Stepwise changes to a nanobody against a putative glutaredoxin

The target was a putative glutaredoxin from Hamiltosporidium, possibly one domain of it: MKIQNKMENREVEIQENEKLEKELEEKLQENENIMLGKEICPFTTAAQDLLKQREISYKYYPKESNPLLTQAISSLHGGKTFPQVFLKKKYIGGLNEMQIYFNADCNNREE

The starting nanobody, numbered sequentially along its chain, was: QVQLQESGGGLVQPGGSLRLSCAASGTTGIIIYMGWYRQAPGKERELVASILGSDYPEYAESVEGRFTISRDNVKNTLYLQMNSLKPEDTAMYYCRDIFSDSWGQGTQVTVSS

Computed backbone of the complex, before any changes:
Amino acid sequence: MKIQNKMENREVEIQENEKLEKELEEKLQENENIMLGKEICPFTTAAQDLLKQREISYKYYPKESNPLLTQAISSLHGGKTFPQVFLKKKYIGGLNEMQIYFNADCNNREE
Amino acid sequence: QVQLQESGGGLVQPGGSLRLSCAASGTTGIIIYMGWYRQAPGKERELVASILGSDYPEYAESVEGRFTISRDNVKNTLYLQMNSLKPEDTAMYYCRDIFSDSWGQGTQVTVSS
Repeated sequence: MKIQNKMENREVEIQENEKLEKELEEKLQENENIMLGKEICPFTTAAQDLLKQREISYKYYPKESNPLLTQAISSLHGGKTFPQVFLKKKYIGGLNEMQIYFNADCNNREE
Repeated sequence: QVQLQESGGGLVQPGGSLRLSCAASGTTGIIIYMGWYRQAPGKERELVASILGSDYPEYAESVEGRFTISRDNVKNTLYLQMNSLKPEDTAMYYCRDIFSDSWGQGTQVTVSS
């Protein structure tokens, strides 16, 4: 039945979103500052160095062992590059967005 | 917006050396990803070297081993040390803040006998 298949597909999508939201929420409850990164990636390493220089504590998650978190950030926030960063539970984005974020603090608030 | 000013170009004989500098100023203050580009007459602008953060340089194959990119975070200055220069290195050299897509005005390097 085409109507039944459409309803079943929507139910699967709702369950997948709830699973993704739960995954991200659990990670953010463990640490308000998190980074999803890629092994052997200069951009990920540069982002880690930036947070260390700013003395910001964070939890690192490699994409290679965190497929659900990777899918959650891509699906819920559109983040498809690496790294992907949250600060104070707020989605920042990748290294370019980190540059914008920290430069806004230096020159006045942007938010 | 960041402002970039190149210096250090000039006329040099083959086998010689030059050191280019790029001073960065403006309201941003943090620049994470910078590069040196060059454009020879009649050619497209090409990446010569880039540096991500302070420790992750990359080089075009044509300059690897001869050129060294570095930066001084205290002076907020990007450098390109160019050794063993060849006539094919003749070009206008540009500094770029890669994330903001900001360019300097360029400095000419001419390698001729």

All structures and outcomes here were computed, and none was tested by experiment.

The first step, p.Gly29Tyr/p.Ile32Val in CDR1, scored above the starting design and became the current lead. Glycine had only grazed target Asn103, whereas tyrosine rested against it. Val32 kept isoleucine's contacts with target Leu95 and Gln99, including a backbone hydrogen bond to the latter. Binder Ile30 also gained contact with target Arg54 and Phe102. The added packing plausibly outweighed a new, unfavorable approach of binder Asp55 to target Asp49.

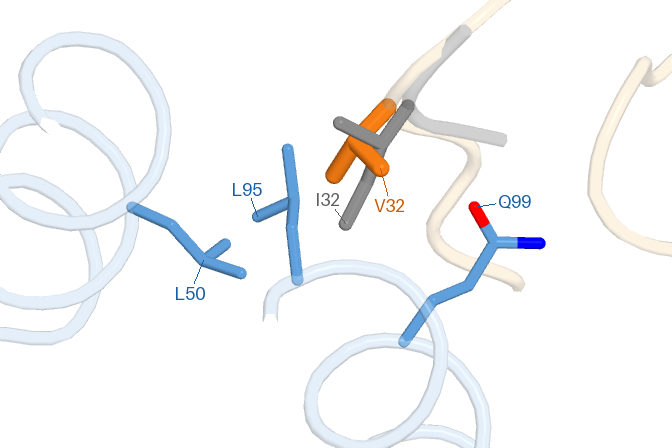
The p.Ile32Val site, with the old side chain in gray, the new one in orange and target Leu50, Leu95 and Gln99 in blue. These views use one predicted model apiece and draw its polar contacts as dashes; the text counts only contacts that most of the models share.

Next, p.Thr28Leu/p.Val32Trp/p.Tyr56Ile scored far below the current lead. The variant could not be placed reliably on the target. Tryptophan may have been too bulky for valine's spot beside target Leu95 and Gln99, while isoleucine removed the CDR2 ring lying on target Pro42 and Thr45.

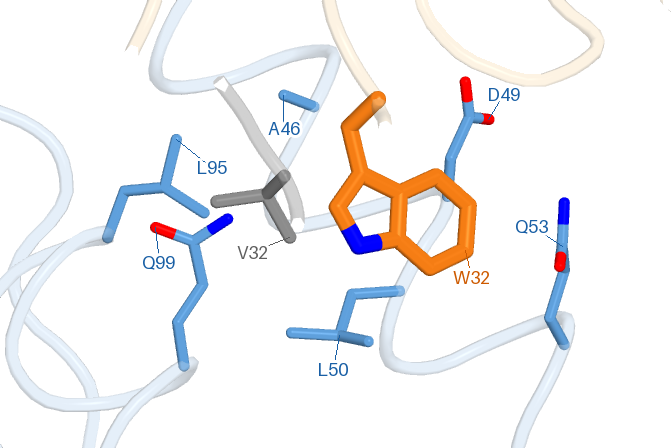
The p.Val32Trp site with target Leu50, Leu95 and Gln99.

With p.Thr28Ile/p.Ile30Leu/p.Tyr56Leu, the modelled interaction got much weaker. No dependable pose emerged. Binder Thr28 had been peripheral, but Ile30 had nestled against target Leu50, Arg54 and Phe102, where leucine's different branching might fit poorly. The ring at binder position 56 was also lost again.

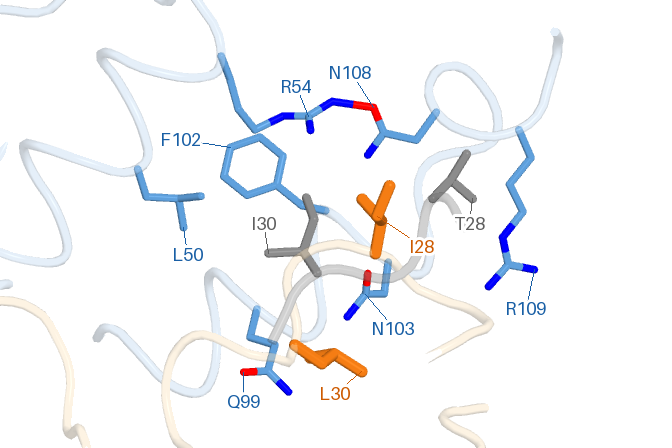
The p.Ile30Leu/p.Thr28Ile sites, overlaid on the earlier pose, with target Arg54, Phe102 and Asn103.

The combination p.Val32Leu/p.Glu58Lys/p.Ser100Thr underperformed badly in silico. Its placement was uncertain, and the earlier contacts did not explain why. Binder position 32 stayed hydrophobic, Glu58 in CDR2 had no steady partner, and Ser100 in CDR3 had only brushed target Gln99.

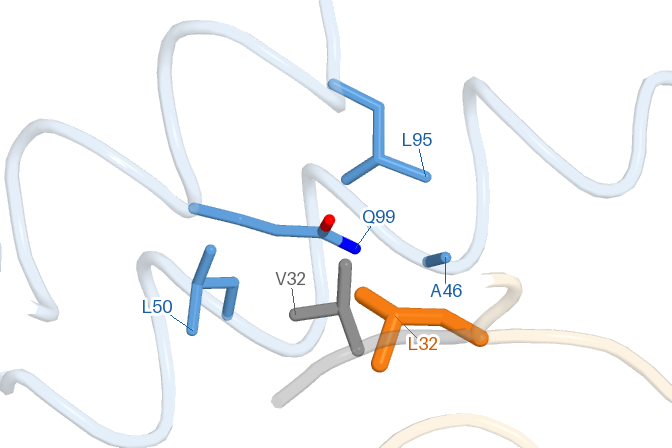
The p.Val32Leu site with target Ala46, Leu50, Leu95 and Gln99.

The step p.Ile31Thr/p.Leu52Ile/p.Asp55Glu was predicted to boost binding and became the current lead. In CDR2, Ile52 kept leucine's hydrophobic contacts with target Pro42 and Phe43 but lost Ala46. Binder Thr31 still only skimmed target Gln99, and Glu55 remained near the like-charged target Asp49. These contacts offered no clear reason for the gain.

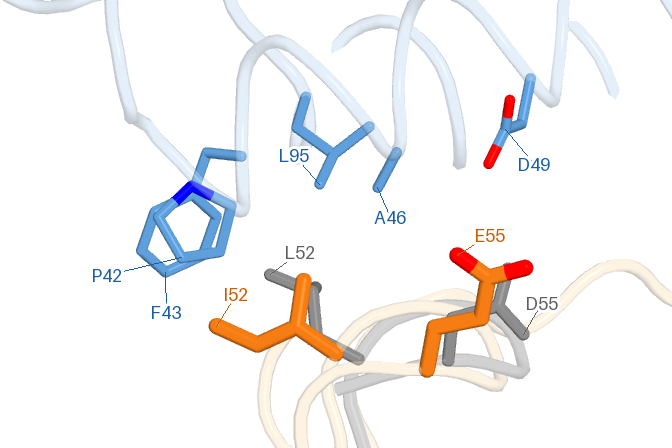
The p.Leu52Ile/p.Asp55Glu sites with target Pro42, Phe43, Ala46 and Asp49.

Then p.Tyr29Thr/p.Gly53Arg/p.Tyr56Phe scored far below the current lead. In CDR2, Arg53 lay against target Ala46, formed a salt bridge with Asp49 and hydrogen-bonded to Gln53, while Phe56 preserved tyrosine's contacts. However, binder Thr29 scarcely reached target Asn103, and binder Ile30 lost target Arg54 and Phe102. The new polar bonds apparently could not offset the loosened CDR1 packing.

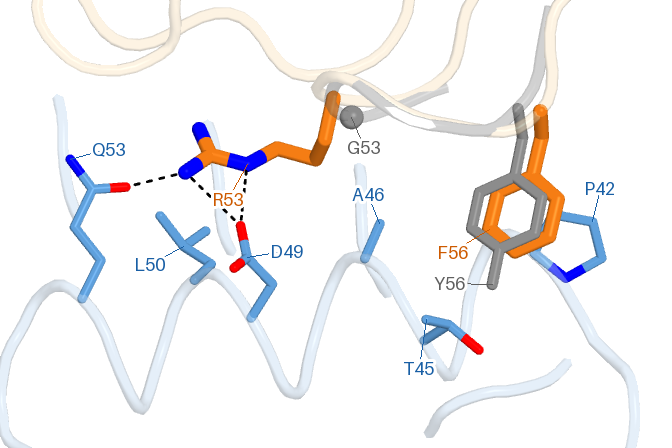
The p.Gly53Arg/p.Tyr56Phe sites with target Pro42, Thr45, Asp49 and Gln53.

The pair p.Ile30Leu/p.Phe99Trp was predicted to diminish binding sharply. It yielded no trustworthy complex. Binder Phe99, in CDR3, had sat among target Phe43, Leu95, Asn96 and Gln99, where a larger ring may not fit. Leucine at binder position 30 was again an alternative culprit.

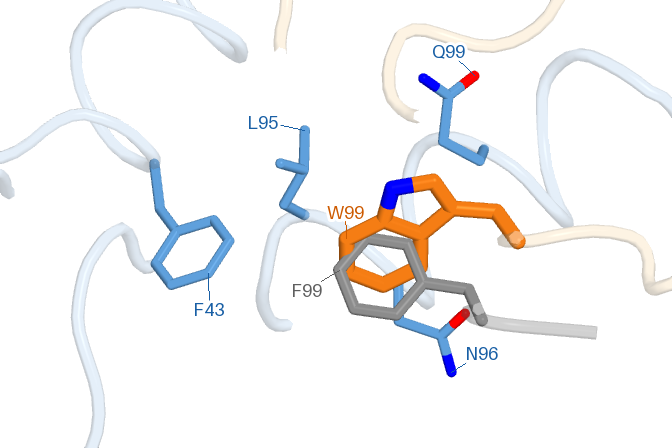
The p.Phe99Trp site with target Phe43, Leu95, Asn96 and Gln99.

After p.Thr31Ser/p.Ile52Met/p.Asp97Glu, the modelled interaction became far weaker. The binding arrangement was unresolved. Binder Asp97, in CDR3, had hydrogen-bonded to target Gln99, and glutamate's extra carbon could have spoiled that geometry. Flexible methionine may also have suited target Pro42 and Phe43 less than isoleucine did.

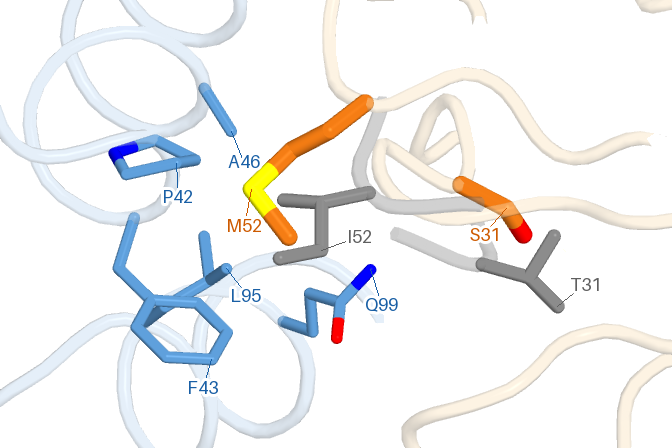
The p.Ile52Met/p.Thr31Ser sites with target Pro42, Phe43 and Gln99.

The step p.Tyr29Lys/p.Ile30Thr underperformed the current lead in silico. Binder Lys29 made only glancing contact with target Asn103. Binder Thr30 kept the contact with target Leu50 and the backbone bond to Asn103, touched Gln99 and added hydrogen bonds to Arg54 and Asn103, but lost Phe102. Again, extra polar bonds seemed a poor exchange for packing.

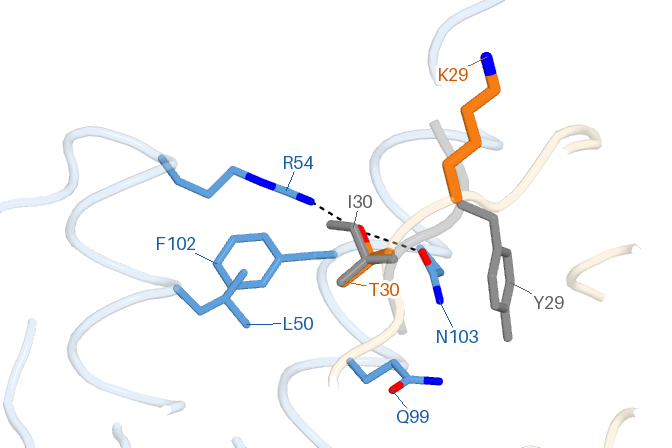
The p.Ile30Thr/p.Tyr29Lys sites with target Arg54, Phe102 and Asn103.

The set p.Thr28Met/p.Asp97Val/p.Ser100Thr scored well below the current lead. No convincing pose was found. Binder positions 28 and 100 had made little contact, so the likeliest cost was valine's inability to replace the aspartate's hydrogen bond to target Gln99.

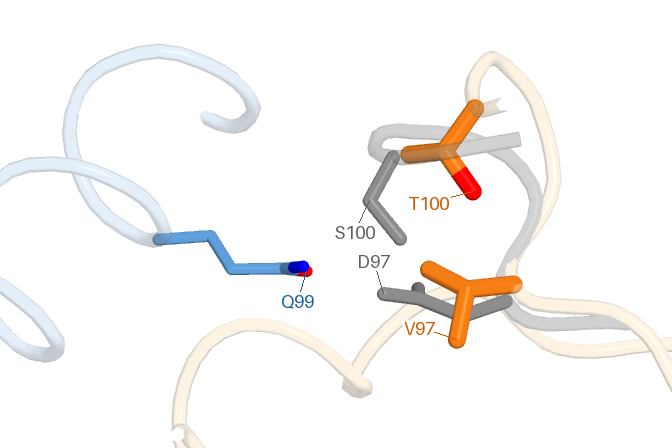
The p.Asp97Val/p.Ser100Thr sites, overlaid on the earlier pose, with target Gln99.

Predicted binding diminished greatly with p.Tyr29Asn/p.Val32Thr. The nanobody had no well-defined position. Asparagine removed the ring resting on target Asn103, and threonine, though shaped like valine, brought a hydroxyl to a site beside hydrophobic target Leu95.

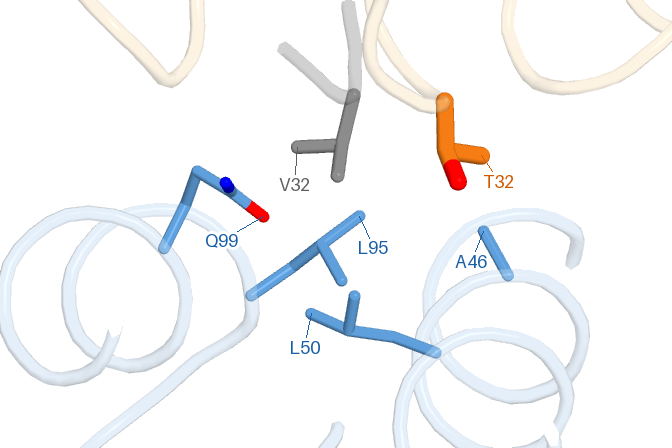
The p.Val32Thr site with target Leu50, Leu95 and Gln99.

The step p.Tyr29Asn/p.Gly53Lys/p.Phe99Leu underperformed by a wide margin in silico. Without a reliable pose, there was no evidence that binder Lys53 reached target Asp49. Losing two rings, one against target Asn103 and one against Phe43 and Leu95, probably cost considerable packing.

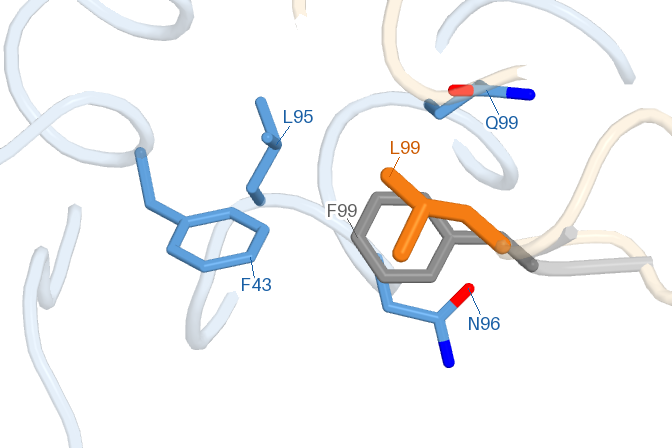
The p.Phe99Leu site with target Phe43, Leu95, Asn96 and Gln99.

For p.Thr31Ile/p.Phe99Tyr/p.Ser100Leu, the modelled interaction was much weaker. The complex could not be modelled with confidence. Binder positions 31 and 100 had hardly met target Gln99, so tyrosine's hydroxyl may have been awkward in the site bordered by target Phe43 and Leu95, although crowding by the other two mutations remained possible.

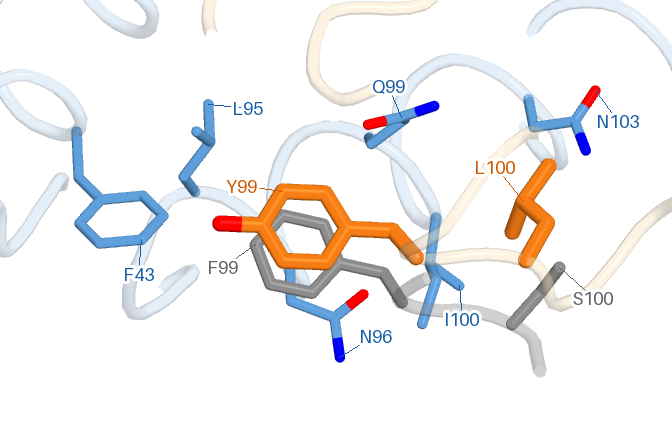
The p.Phe99Tyr/p.Ser100Leu sites with target Phe43, Leu95, Gln99 and Asn103.

The pair p.Ile30Val/p.Ile52Thr scored far below the current lead. Its pose was indeterminate. Both mutations shortened an isoleucine, possibly leaving gaps at target Phe102 and at Pro42 and Phe43, where threonine also added polarity.

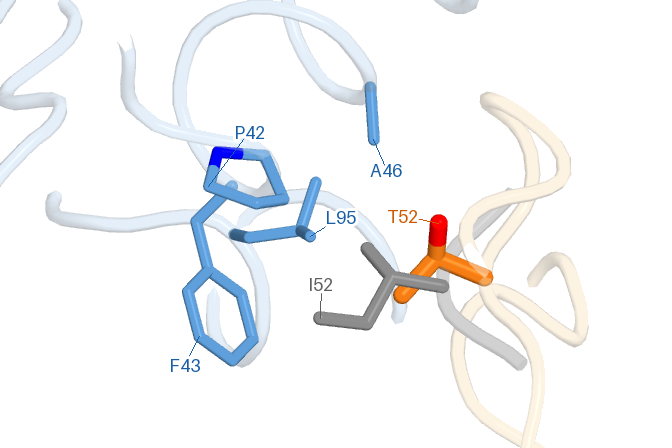
The p.Ile52Thr site, overlaid on the earlier pose, with target Pro42 and Phe43.

A large drop in predicted binding followed p.Tyr29Asn/p.Ile52Val/p.Phe99Ile. No clear binding mode appeared. All three side chains shrank, which presumably thinned the packing at target Asn103, Pro42 and Leu95 at once.

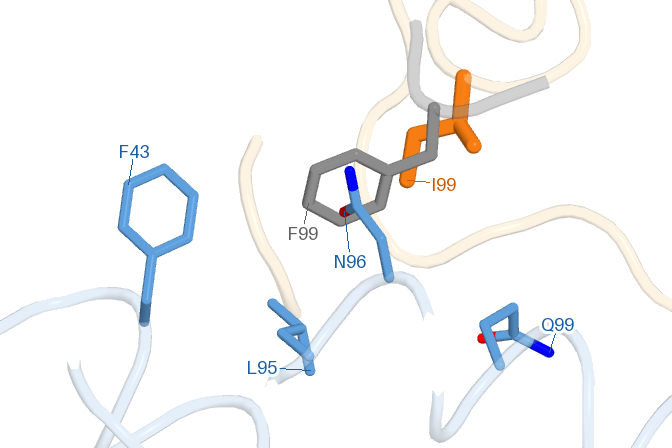
The p.Phe99Ile site with target Phe43, Leu95, Asn96 and Gln99.

The step p.Tyr29Arg/p.Tyr33Leu fell far short of the current lead in silico. It gave no credible placement. Binder Tyr33, in CDR1, had lain against target Phe43, an aromatic pairing that leucine could not reproduce, and the tyrosine against target Asn103 was gone too.

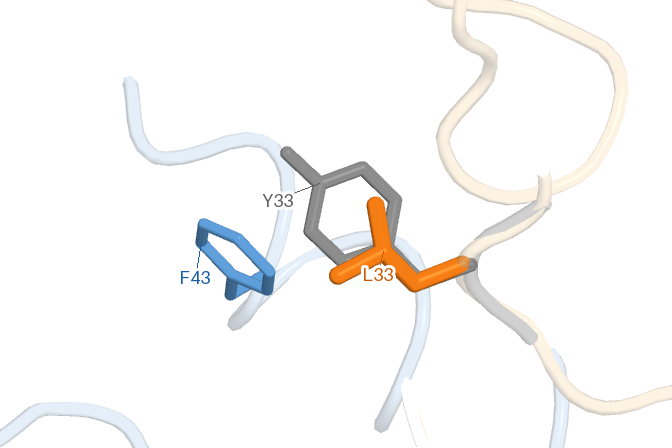
The p.Tyr33Leu site, overlaid on the earlier pose, with target Phe43.

With p.Thr28Gln/p.Val32Leu/p.Tyr56Phe, the modelled interaction got stronger, and this variant became the current lead. Binder Leu32 kept valine's contacts and extended to target Leu50, which binder Ile30 relinquished. Binder Phe56 still covered target Pro42 and Thr45, and Gln28 lightly touched target Asn103 and Cys106. Leucine's longer reach may have helped, but no mutation was tested alone. Both p.Val32Leu and p.Tyr56Phe had appeared in losing variants, so those losses probably reflected their companion mutations or the background sequence.

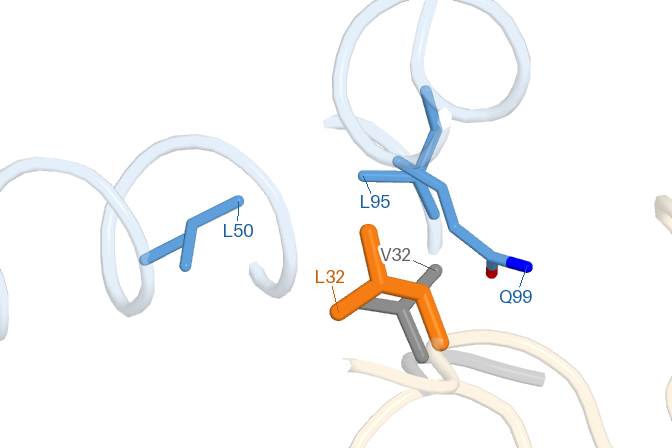
The p.Val32Leu site with target Leu50, Leu95 and Gln99.

That variant was the best overall and scored far above the start, with moderate confidence in its predicted interface. It carried p.Thr28Gln/p.Gly29Tyr/p.Ile31Thr/p.Ile32Leu/p.Leu52Ile/p.Asp55Glu/p.Tyr56Phe.

Its sequence was: QVQLQESGGGLVQPGGSLRLSCAASGTQYITLYMGWYRQAPGKERELVASIIGSEFPEYAESVEGRFTISRDNVKNTLYLQMNSLKPEDTAMYYCRDIFSDSWGQGTQVTVSS

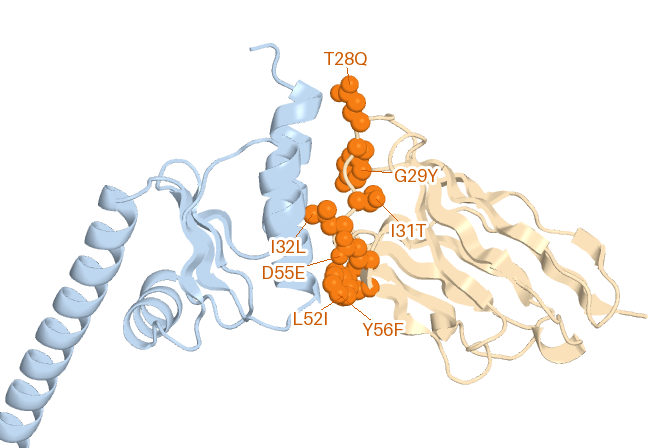
The whole final complex, with the target in pale blue, the binder in pale orange and side chains that differ from the start as orange spheres.

The predictions favored a binder that covered the target's helices with closely fitted hydrophobic side chains. In CDR1, that meant Tyr29 against target Asn103, Ile30 against Phe102, a medium aliphatic residue such as Leu32 against Leu50, Leu95 and Gln99, and Tyr33 against Phe43. The backbones of binder residues 30 and 32 supplied hydrogen bonds to target Asn103 and Gln99. In CDR2, the predictions favored Ile52 against target Pro42 and Phe43, and an aromatic ring at 56 over Pro42 and Thr45. In CDR3, they favored Asp97 bonded to target Gln99, and Phe99 against Leu95, Asn96 and Gln99.

Because mutations always came in groups, the warnings were tentative. The predictions disfavored replacing binder Tyr29, Ile30, Tyr33, Asp97 or Phe99, putting tryptophan or threonine at 32, shortening Ile52, removing the ring at 56, and trading packing for salt bridges or hydrogen bonds.